# Designing a minibinder for the electron transfer flavoprotein alpha subunit C-terminal domain-containing protein from *Aerococcus*

Target sequence: MERIPGEPQTNQITEVDKVVAVGRGMKMQDNLVHTEKVADLLGAKVGATRPLAENGWYTHDEQIGQSGVTIQPQLLLNFGIAGAIQYTVGMNQAKFVFSVNKDPKAAIFKESDVGYVGDAVAFAKALVKQIESK

Starting design, a 75-residue minibinder: MDPFFELVVRYVVRSLRRILADLPGDIGAAFTDALPDVLREFYERDRRLDPDRPVLYVGRNPELLRALRAYAARQ

A model of the two together, with the target as the first chain:
């Protein structure tokens, strides 16, 4: 079953065990299909940083952080998120955090259990491919 | 070949198995296999391109970092 882009989420991201979150490191809206596919394959919900919600790419109910919602999932995957305090106060109770960001100095890594310094879009694409091969 | 990388991957696998134990098993198993495979693919590629650039981060759990260091010291 494939999630149709643009449909409202039926459960709030504050209520789920798994979240995939995206930020400016995803670069362009066209790249978001990859992280949405990761979320769909994992049975996770998608969240975003404030700039992506302000662009209209995600709703306010999907915005994680001080001016949005606070989440505490069992698993949080961060793609292209720098980790400003405004974001991290909304996710610092997550149980296991894995983050990908191209900037080795990104503050998100201090709030992550494990992080990879690299291209978030490329990582998401590779993850979709590897999950689908199983 | 990099023992720190392999310890971190092992930690990721153990953590995912624990965290995803309460979720549908086929979805959890696929992800638990896939994430380490992507990490290994990217790590091997990026180390070939720039062996001096740090790419792997262990962040917010000081007890984990200490455990990984103790494990590495026994090798």
């Amino acid at each position: 079953m494939e999630r149709i882009p643009g449909e409202p989420q039926t459960n709030q991201i504050t209520e789920v065990d798994k979240v995939v979150a995206v930020g400016r490191g995803m670069k362009m809206q066209d790249n978001l299909v990859h992280t949405e596919k990761v979320a769909d394959l994992l049975g996770a919900k998608v969240g975003a940083t404030r700039p992506l919600a302000e662009n209209g790419w995600y709703t306010h109910d999907e915005q994680i952080g001080q001016s949005g919602v606070t989440i505490q999932p069992q698993l949080l995957l961060n793609f292209g998120i720098a980790g400003a305090i405004q974001y991290t106060v909304g996710m610092n109770q997550a149980k296991f955090v894995f983050s990908v960001n191209k900037d080795p100095k990104a503050a998100i890594f201090k709030e992550s259990d494990v992080g990879y310094v690299g291209d978030a879009v490329a990582f998401a694409k590779a993850l979709v491919k590897q999950i689908e091969s199983k | 070949m990099d023992p720190f990388f392999e310890l971190v991957v092992r930690y990721v696998v153990r953590s995912l198995r624990r965290i995803l134990a309460d979720l549908p098993g086929d979805i959890g198993a696929a992800f638990t296999d896939a994430l380490p495979d992507v990490l290994r693919e990217f790590y091997e590629r990026d180390r070939r391109l720039d062996p001096d650039r740090p790419v792997l981060y262990v962040g917010r759990n000081p007890e984990l970092l200490r455990a990984l260091r103790a494990y590495a010291a026994r090798q």

Every structure and every binding effect on this page is a computed prediction, not a measurement.

## D37L

The first candidate replaces D37, in the binder's helix 2, with leucine. The predicted effect is neutral, so the starting design remains the best design so far. D37 lies against the target's Q130 and forms a salt bridge with the target's K134. L37 still rests on Q130 but cannot pair with the lysine, and the neighboring D33 also loses its contact with K134. Since the ranking hardly moves, the salt bridge probably adds little overall here.

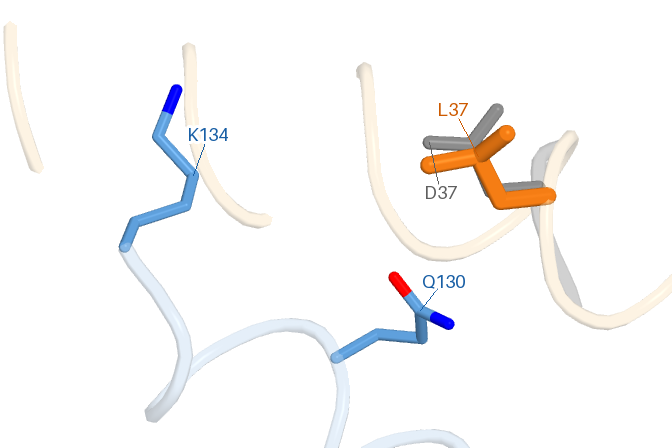
Close-up of D37L with the target's Q130 and K134; the old side chain is gray, the new one orange and the target's residues blue. Only one of the repeated predictions is pictured each time, with dashes for its possible hydrogen bonds; the text follows the consensus of the predictions, so the two can differ.

## S15V

S15, in helix 1 of the binder, becomes valine. This candidate comes out ahead in the prediction and is now the best design so far. Serine and valine both sit against the target's F96, so the partner is unchanged and only the chemistry differs. A likely reason for the gain is that valine's hydrophobic side chain suits an aromatic ring better than serine's polar hydroxyl does. Nearby, the binder's I19 exchanges its contact with F96 for one with the target's L75.

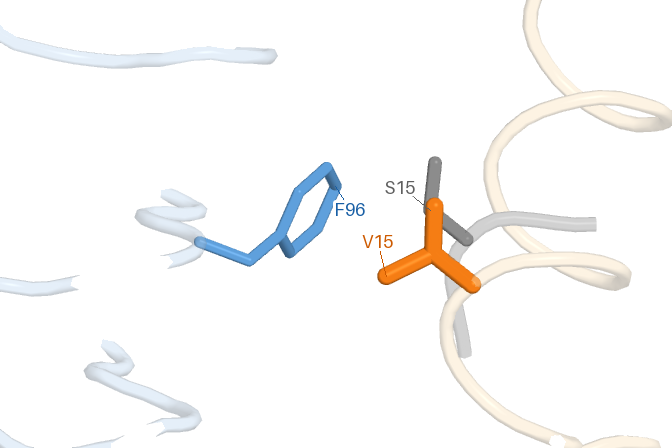
Close-up of S15V beside the target's F96.

## F31L

Here F31, in helix 2, is changed to leucine on top of S15V. The candidate ranks level with the best design so far, which stays in place. F31 reaches into a greasy patch of the target made of L42, L77, L127 and I131. L31 stays in that patch, touching L41, L42 and I131, although V12 and L23 of the binder lose contacts with the target's V114 and L42. The patch seems to accept a smaller side chain as long as it is hydrophobic.

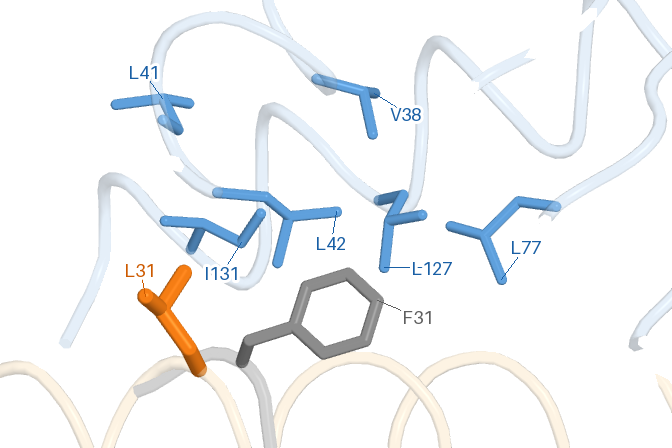
Close-up of F31L with the target's V38, L41, L42, L77, L127 and I131.

## A34G

A34 sits in helix 2, where its small side chain touches the target's Q130 and I131. Changing it to glycine is predicted to impair binding severely, and the best design so far is kept. G34 has no lasting contact with the target, and the whole binder settles in a different position. Helix 1 loses its hold, with V8 and V12 leaving V114 and Y11 leaving F96, while the binder's F5 moves onto the target's Y116, A122 and F123. Glycine lacks a side chain and makes a helix more flexible, which may be why so small a change matters so much.

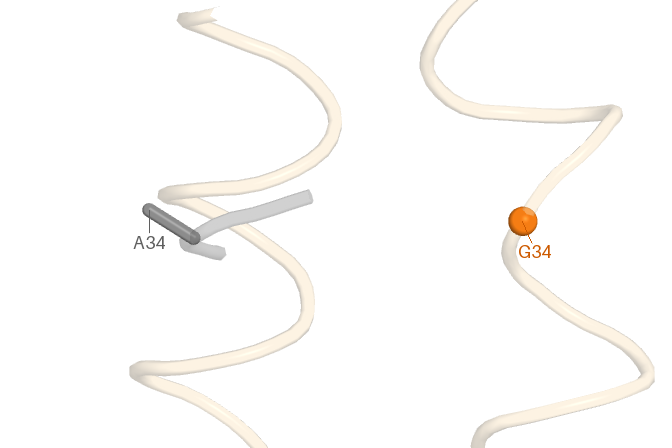
Close-up of A34G, with the old binder laid onto the new pose and no target residue near enough to be drawn.

## E41M

In this candidate E41, also in helix 2, becomes methionine. The modelled interaction is essentially unchanged, and the best design so far stands. E41 only grazes the target's Q130, whereas M41 lies firmly against it. That gain is offset by D37, which lets go of the same glutamine, while V55 picks up a contact with the target's V117. One contact at Q130 appears to have been traded for another.

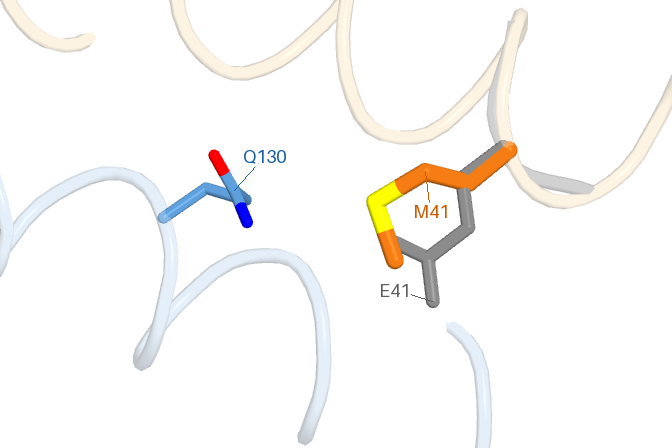
Close-up of E41M with the target's Q130.

## F31Q

Position 31 is changed again, this time from phenylalanine to glutamine. The candidate ranks far lower, and F31 is retained. Instead of filling the patch formed by the target's L42, L77, L127 and I131, Q31 ends up against F96 in a shifted pose. V8, Y11 and V12 of the binder lose their contacts with V114 and F96, and F5 lands on Y116, F123 and A126. Glutamine is polar, so it is probably a poor replacement among those hydrophobic side chains, where leucine was tolerated.

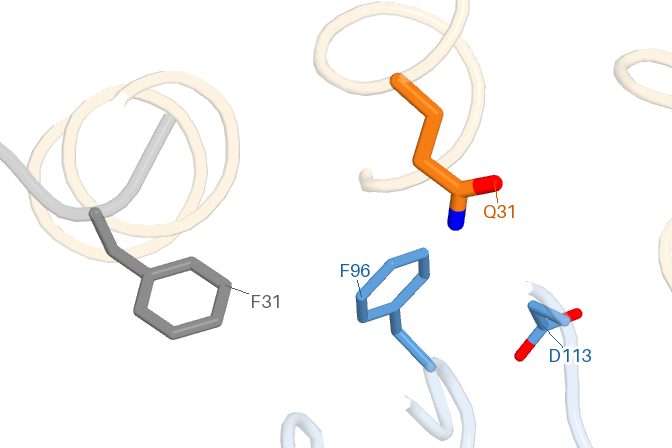
Close-up of F31Q, with the old binder laid onto the new pose and the target's F96 and D113 drawn.

## F42Y

F42, further along helix 2, is changed to tyrosine. The modelled interaction gets much weaker, so this change is not carried forward. F42 lies among the target's Y116, A122, F123 and A126, and its backbone hydrogen-bonds to Y116. Y42 keeps none of this. The binder moves, helix 1 loses its contacts with V114 and F96, and residues near the start of the chain take over part of the site: D2 hydrogen-bonds to Y116, and F5 touches Y116 and A122. The only addition is a hydroxyl group, which may be unwelcome in such a hydrophobic setting.

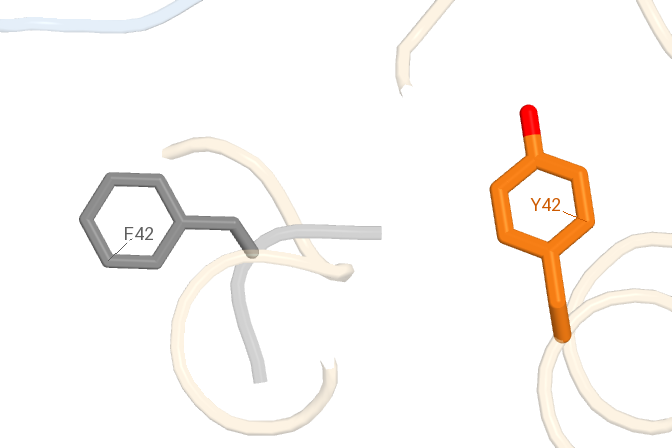
Close-up of F42Y, with the old binder laid onto the new pose and no target residue near enough to be drawn.

## F31Y

The next candidate puts tyrosine at position 31. It falls far behind in the prediction, and the best design so far still has F31. Y31 leaves the patch around the target's L42 and I131 for L75, F96 and V114, and the binder shifts as it does so. F5 again moves onto Y116, A122 and F123 while V8, Y11 and V12 lose their partners. Tyrosine keeps the aromatic ring, so the added polar hydroxyl is the likelier problem, in line with the results for leucine and glutamine.

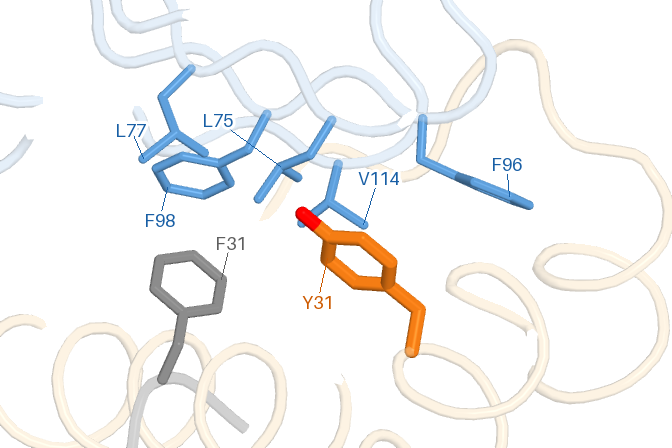
Close-up of F31Y, with the old binder laid onto the new pose and the target's L75, L77, F96, F98 and V114 drawn.

## Y11W

Y11, in helix 1, is replaced by tryptophan. The prediction shows no real difference, and the best design so far is unchanged. Both side chains lie against the target's F96, one aromatic residue standing in for another. Around them, V12 and I19 gain contacts with F96 and L23 gains one with the target's K18, while I19 leaves L75, L23 leaves L42 and Y43 leaves Y116. These gains and losses seem to balance.

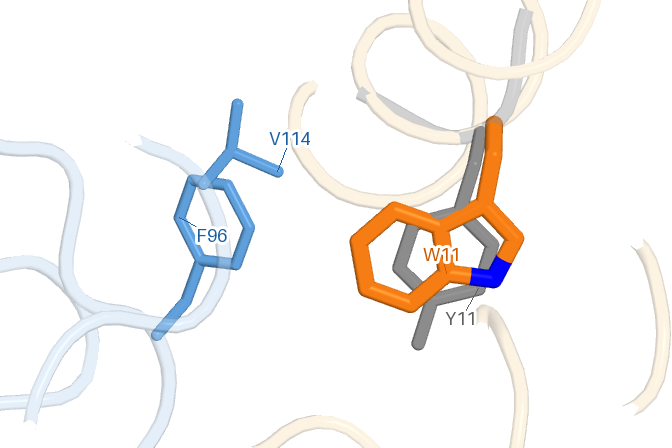
Close-up of Y11W with the target's F96 and V114.

## P36A

P36 lies within helix 2 but has no lasting contact with the target. Changed to alanine, it is predicted to improve binding, and the best design so far now carries both S15V and P36A. A36 does not touch the target either, so any benefit must be indirect. L20 and L23 gain contacts with the target's K18, and I27 gains one with L41; in exchange, Y11 leaves F96, A30 leaves K134 and F31 leaves L77. These mixed shifts do not clearly explain the result. One possibility is that alanine suits the inside of a helix better than proline.

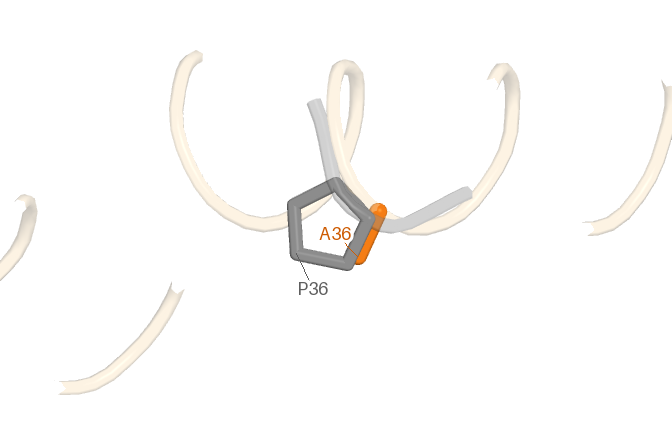
Close-up of P36A, with no target residue near enough to be drawn.

## V55N

V55, in a loop, is changed to asparagine. The candidate ranks lower, and valine stays. V55 rests on the target's Y116 and shares a backbone-to-backbone hydrogen bond with V117. N55 keeps both and also touches the side chain of V117, so the local contacts look intact. What disappears is N61's hydrogen bond and packing with the target's D113. Asparagine's polarity may also fit poorly beside a valine and a tyrosine ring.

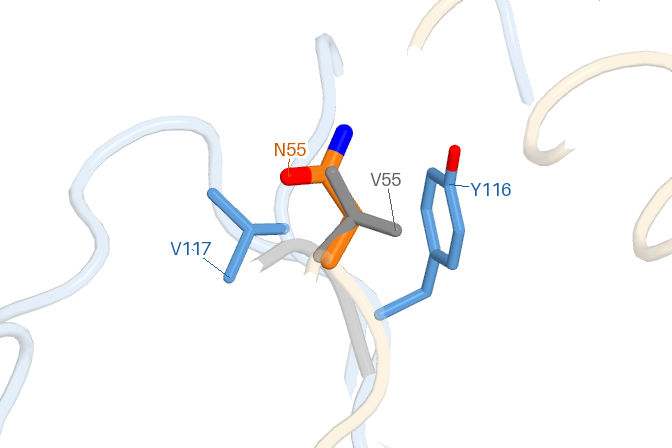
Close-up of V55N with the target's Y116 and V117.

## L35R

Leucine 35, in helix 2, becomes arginine. The predicted effect is strongly negative, and the best design so far is kept. L35 is surrounded by the target's F98, F123 and L127; R35 finds no stable partner. The binder changes position, V8 and V12 lose V114, V15 loses F96, and F5 moves onto Y116, A122 and F123. A large, positively charged side chain is very likely a bad match for a pocket lined by two phenylalanines and a leucine.

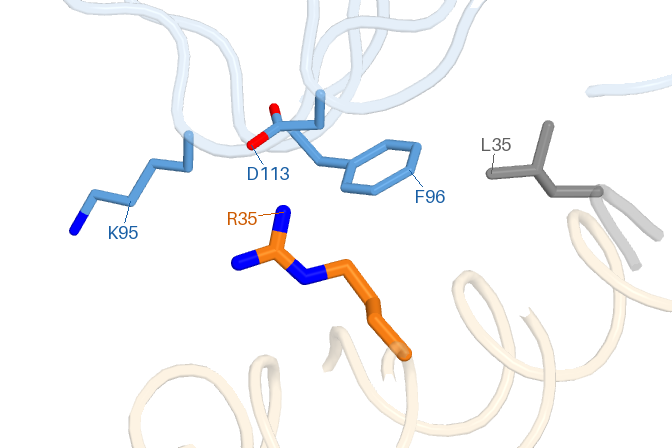
Close-up of L35R, with the old binder laid onto the new pose and the target's K95, F96 and D113 drawn.

## Y57I

In the binder's short strand, Y57 is changed to isoleucine. Predicted binding stays about level, so the best design so far does not change. Y57 touches the target's F109 and G115 and pairs with G115 through a backbone-to-backbone hydrogen bond. I57 preserves that bond and the contact with F109, and it reaches P104 and V117 as well. Another hydrophobic side chain seems able to do the same job without the ring.

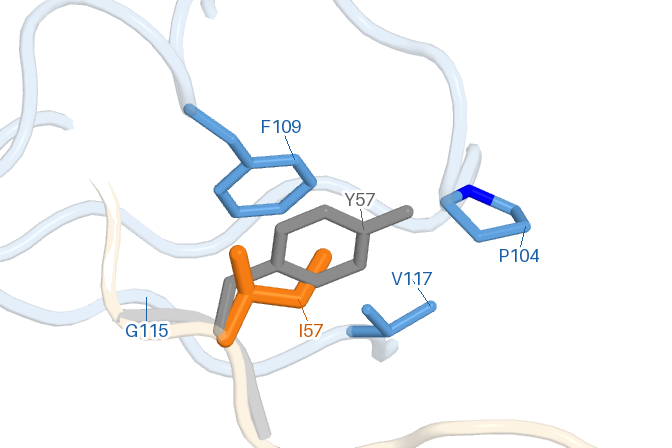
Close-up of Y57I with the target's P104, F109, G115 and V117.

## V58A

V58, next along the strand, is trimmed to alanine. This candidate comes out behind in the prediction and is set aside. Neither side chain does more than brush the target: V58 grazes D113, and A58 grazes S112, D113 and V114. The clearer losses are next door, where G59 gives up a backbone hydrogen bond with D113 and N61 loses its contacts with the same residue. Y11 regains F96, and R60 hydrogen-bonds to the backbone of K95, but this does not make up the difference. The smaller side chain may support the neighboring loop less well.

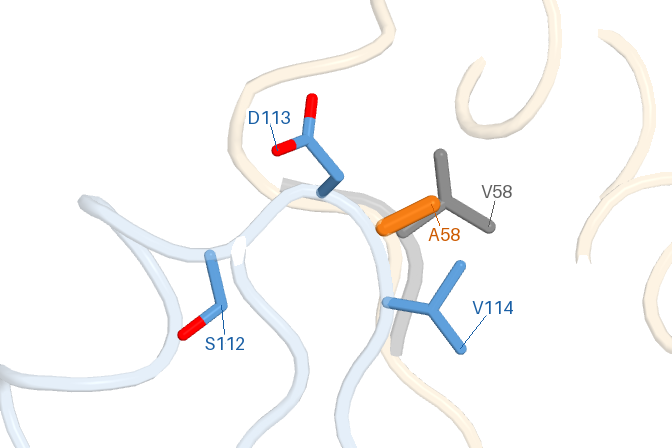
Close-up of V58A with the target's S112, D113 and V114.

## A30R

At position 30, in helix 2, alanine gives way to arginine. The ranking is practically unmoved, and A30 remains. A30 only skims the target's K134, while the side chain of R30 forms a hydrogen bond to the backbone of I131. Nearby, F31 gains L77 and loses V38. The new hydrogen bond brings no predicted benefit, perhaps because arginine also places a positive charge near that of K134.

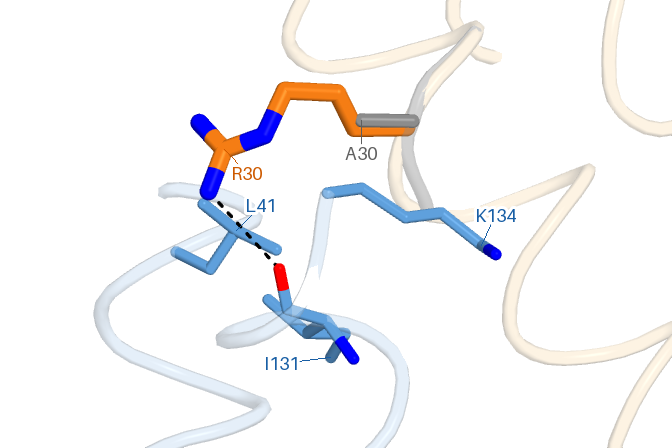
Close-up of A30R with the target's L41, I131 and K134.

## L20Y

L20, in helix 1, is changed to tyrosine. The modelled interaction gets weaker, and leucine is kept. L20 packs against the target's K18 and L42. Y20 still meets K18, and its side chain hydrogen-bonds to the backbone of L42. I27, A30 and F31 also gain contacts, with L42, K134 and L77. Against that, D22 loses its salt bridge with K18, though it also moves away from the like-charged D17, and L23 loses L42. The bulkier, more polar tyrosine may be disturbing this corner of the interface.

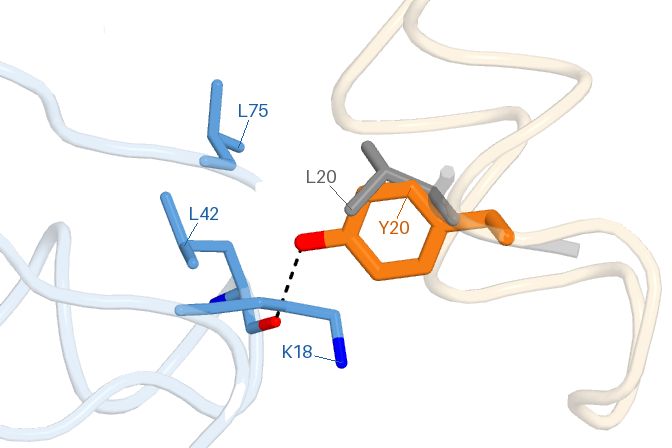
Close-up of L20Y with the target's K18, L42 and L75.

## V38F

V38, in the middle of helix 2, is enlarged to phenylalanine. Binding is predicted to suffer badly, and V38 stays. The valine touches the target's F123, A126, L127 and Q130; F38 keeps all of these except L127. The binder holds its overall position, but I27 and F31 lose L41, and L35 loses F98. The extra bulk is a plausible cause, since the replacement is just as hydrophobic in character.

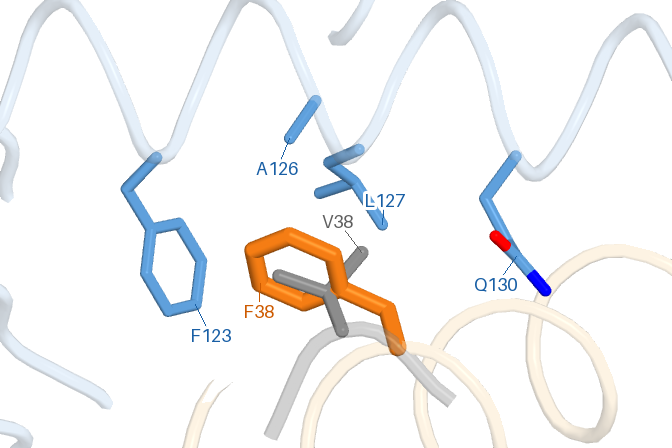
Close-up of V38F with the target's F123, A126, L127 and Q130.

## E41W

Position 41 is revisited with tryptophan. The outcome is again neutral, and the best design so far keeps its glutamate. E41's light touch on the target's Q130 is lost, and W41 finds no lasting partner, but D37 gains a hydrogen bond to that glutamine. Like methionine before it, the large side chain neither helps nor harms, which suggests that this position lies at the margin of the interface.

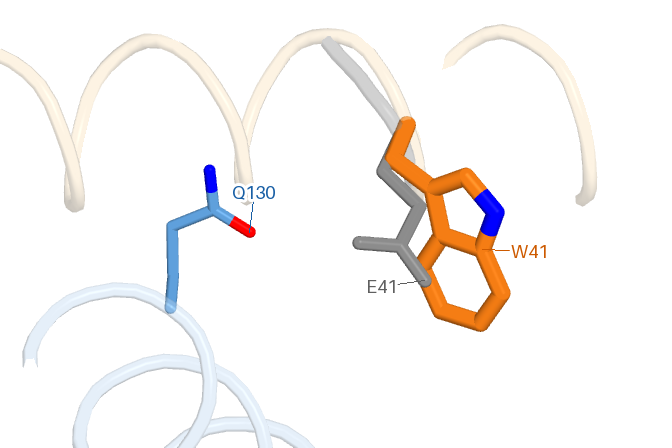
Close-up of E41W with the target's Q130.

## L16I

L16, in helix 1, is changed to isoleucine, a side chain of the same size and polarity. The candidate ranks on par with the best design so far and does not replace it. L16 rests on the target's L75; I16 does too, and it adds F96. Y11 and V12 also gain F96, while F31 loses V38 and L35 loses L127. So similar a swap would be expected to change little.

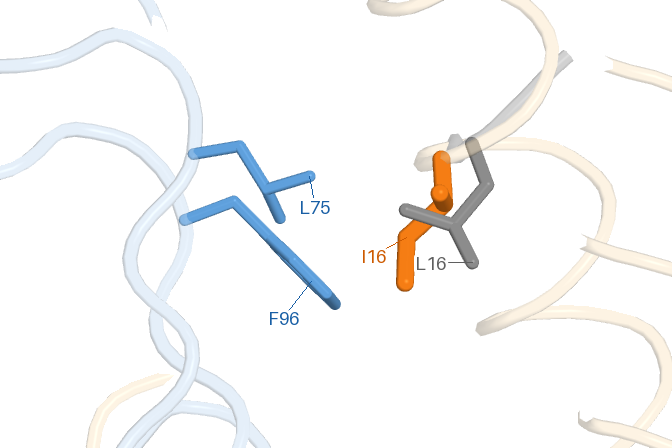
Close-up of L16I with the target's L75 and F96.

## The overall best: S15V with P36A

The overall best design is the starting sequence with S15V and P36A, and it ranks far higher than the start. Its predicted interface is confident.

Final design: MDPFFELVVRYVVRVLRRILADLPGDIGAAFTDALADVLREFYERDRRLDPDRPVLYVGRNPELLRALRAYAARQ

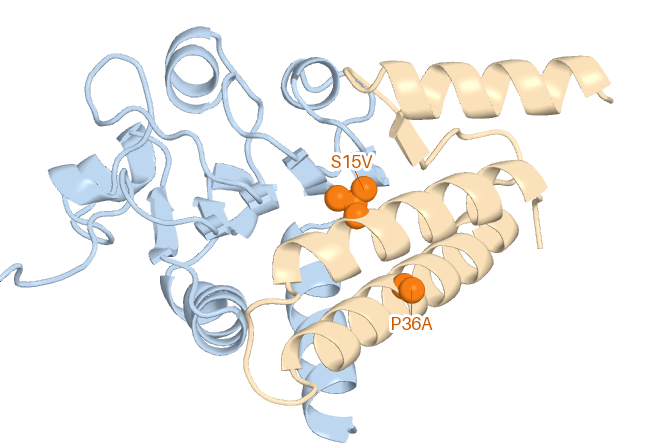
The whole final complex, with the target in pale blue, the binder in pale orange and the side chains that differ from the start as orange spheres.

## What this target wants from a binder

The predictions favor a hydrophobic face on helix 2. Position 31 needs a side chain without polar groups: phenylalanine and leucine rank alike, while glutamine and tyrosine are heavily penalized. Leucine at 35 and phenylalanine at 42 face the target's phenylalanines, and the predictions speak against a charge at the first and a hydroxyl at the second. Size matters too, with valine favored over phenylalanine at 38 and alanine over glycine at 34.

On helix 1, the predictions favor valine over serine at 15, against the target's F96, and leucine over tyrosine at 20. Positions 11 and 16 accept close relatives of what they already have. Alanine is preferred to proline at 36, although that residue never touches the target and the reason remains uncertain.

In the loop and strand that run beside the target's S112 to V117, valine is the better choice at 55 and 58, while 57 accepts either tyrosine or isoleucine. Backbone hydrogen bonds recur here, as does a salt bridge between the binder's R60 and the target's D113; keeping them looks prudent, though R60 itself was never changed.

The rim of helix 2 is more forgiving. Changes at 30, 37 and 41 leave the ranking about where it was, even when a salt bridge is lost or a hydrogen bond gained. The predictions therefore favor protecting the hydrophobic core first, avoiding polar, charged or oversized side chains there, and expecting little from single changes at the rim.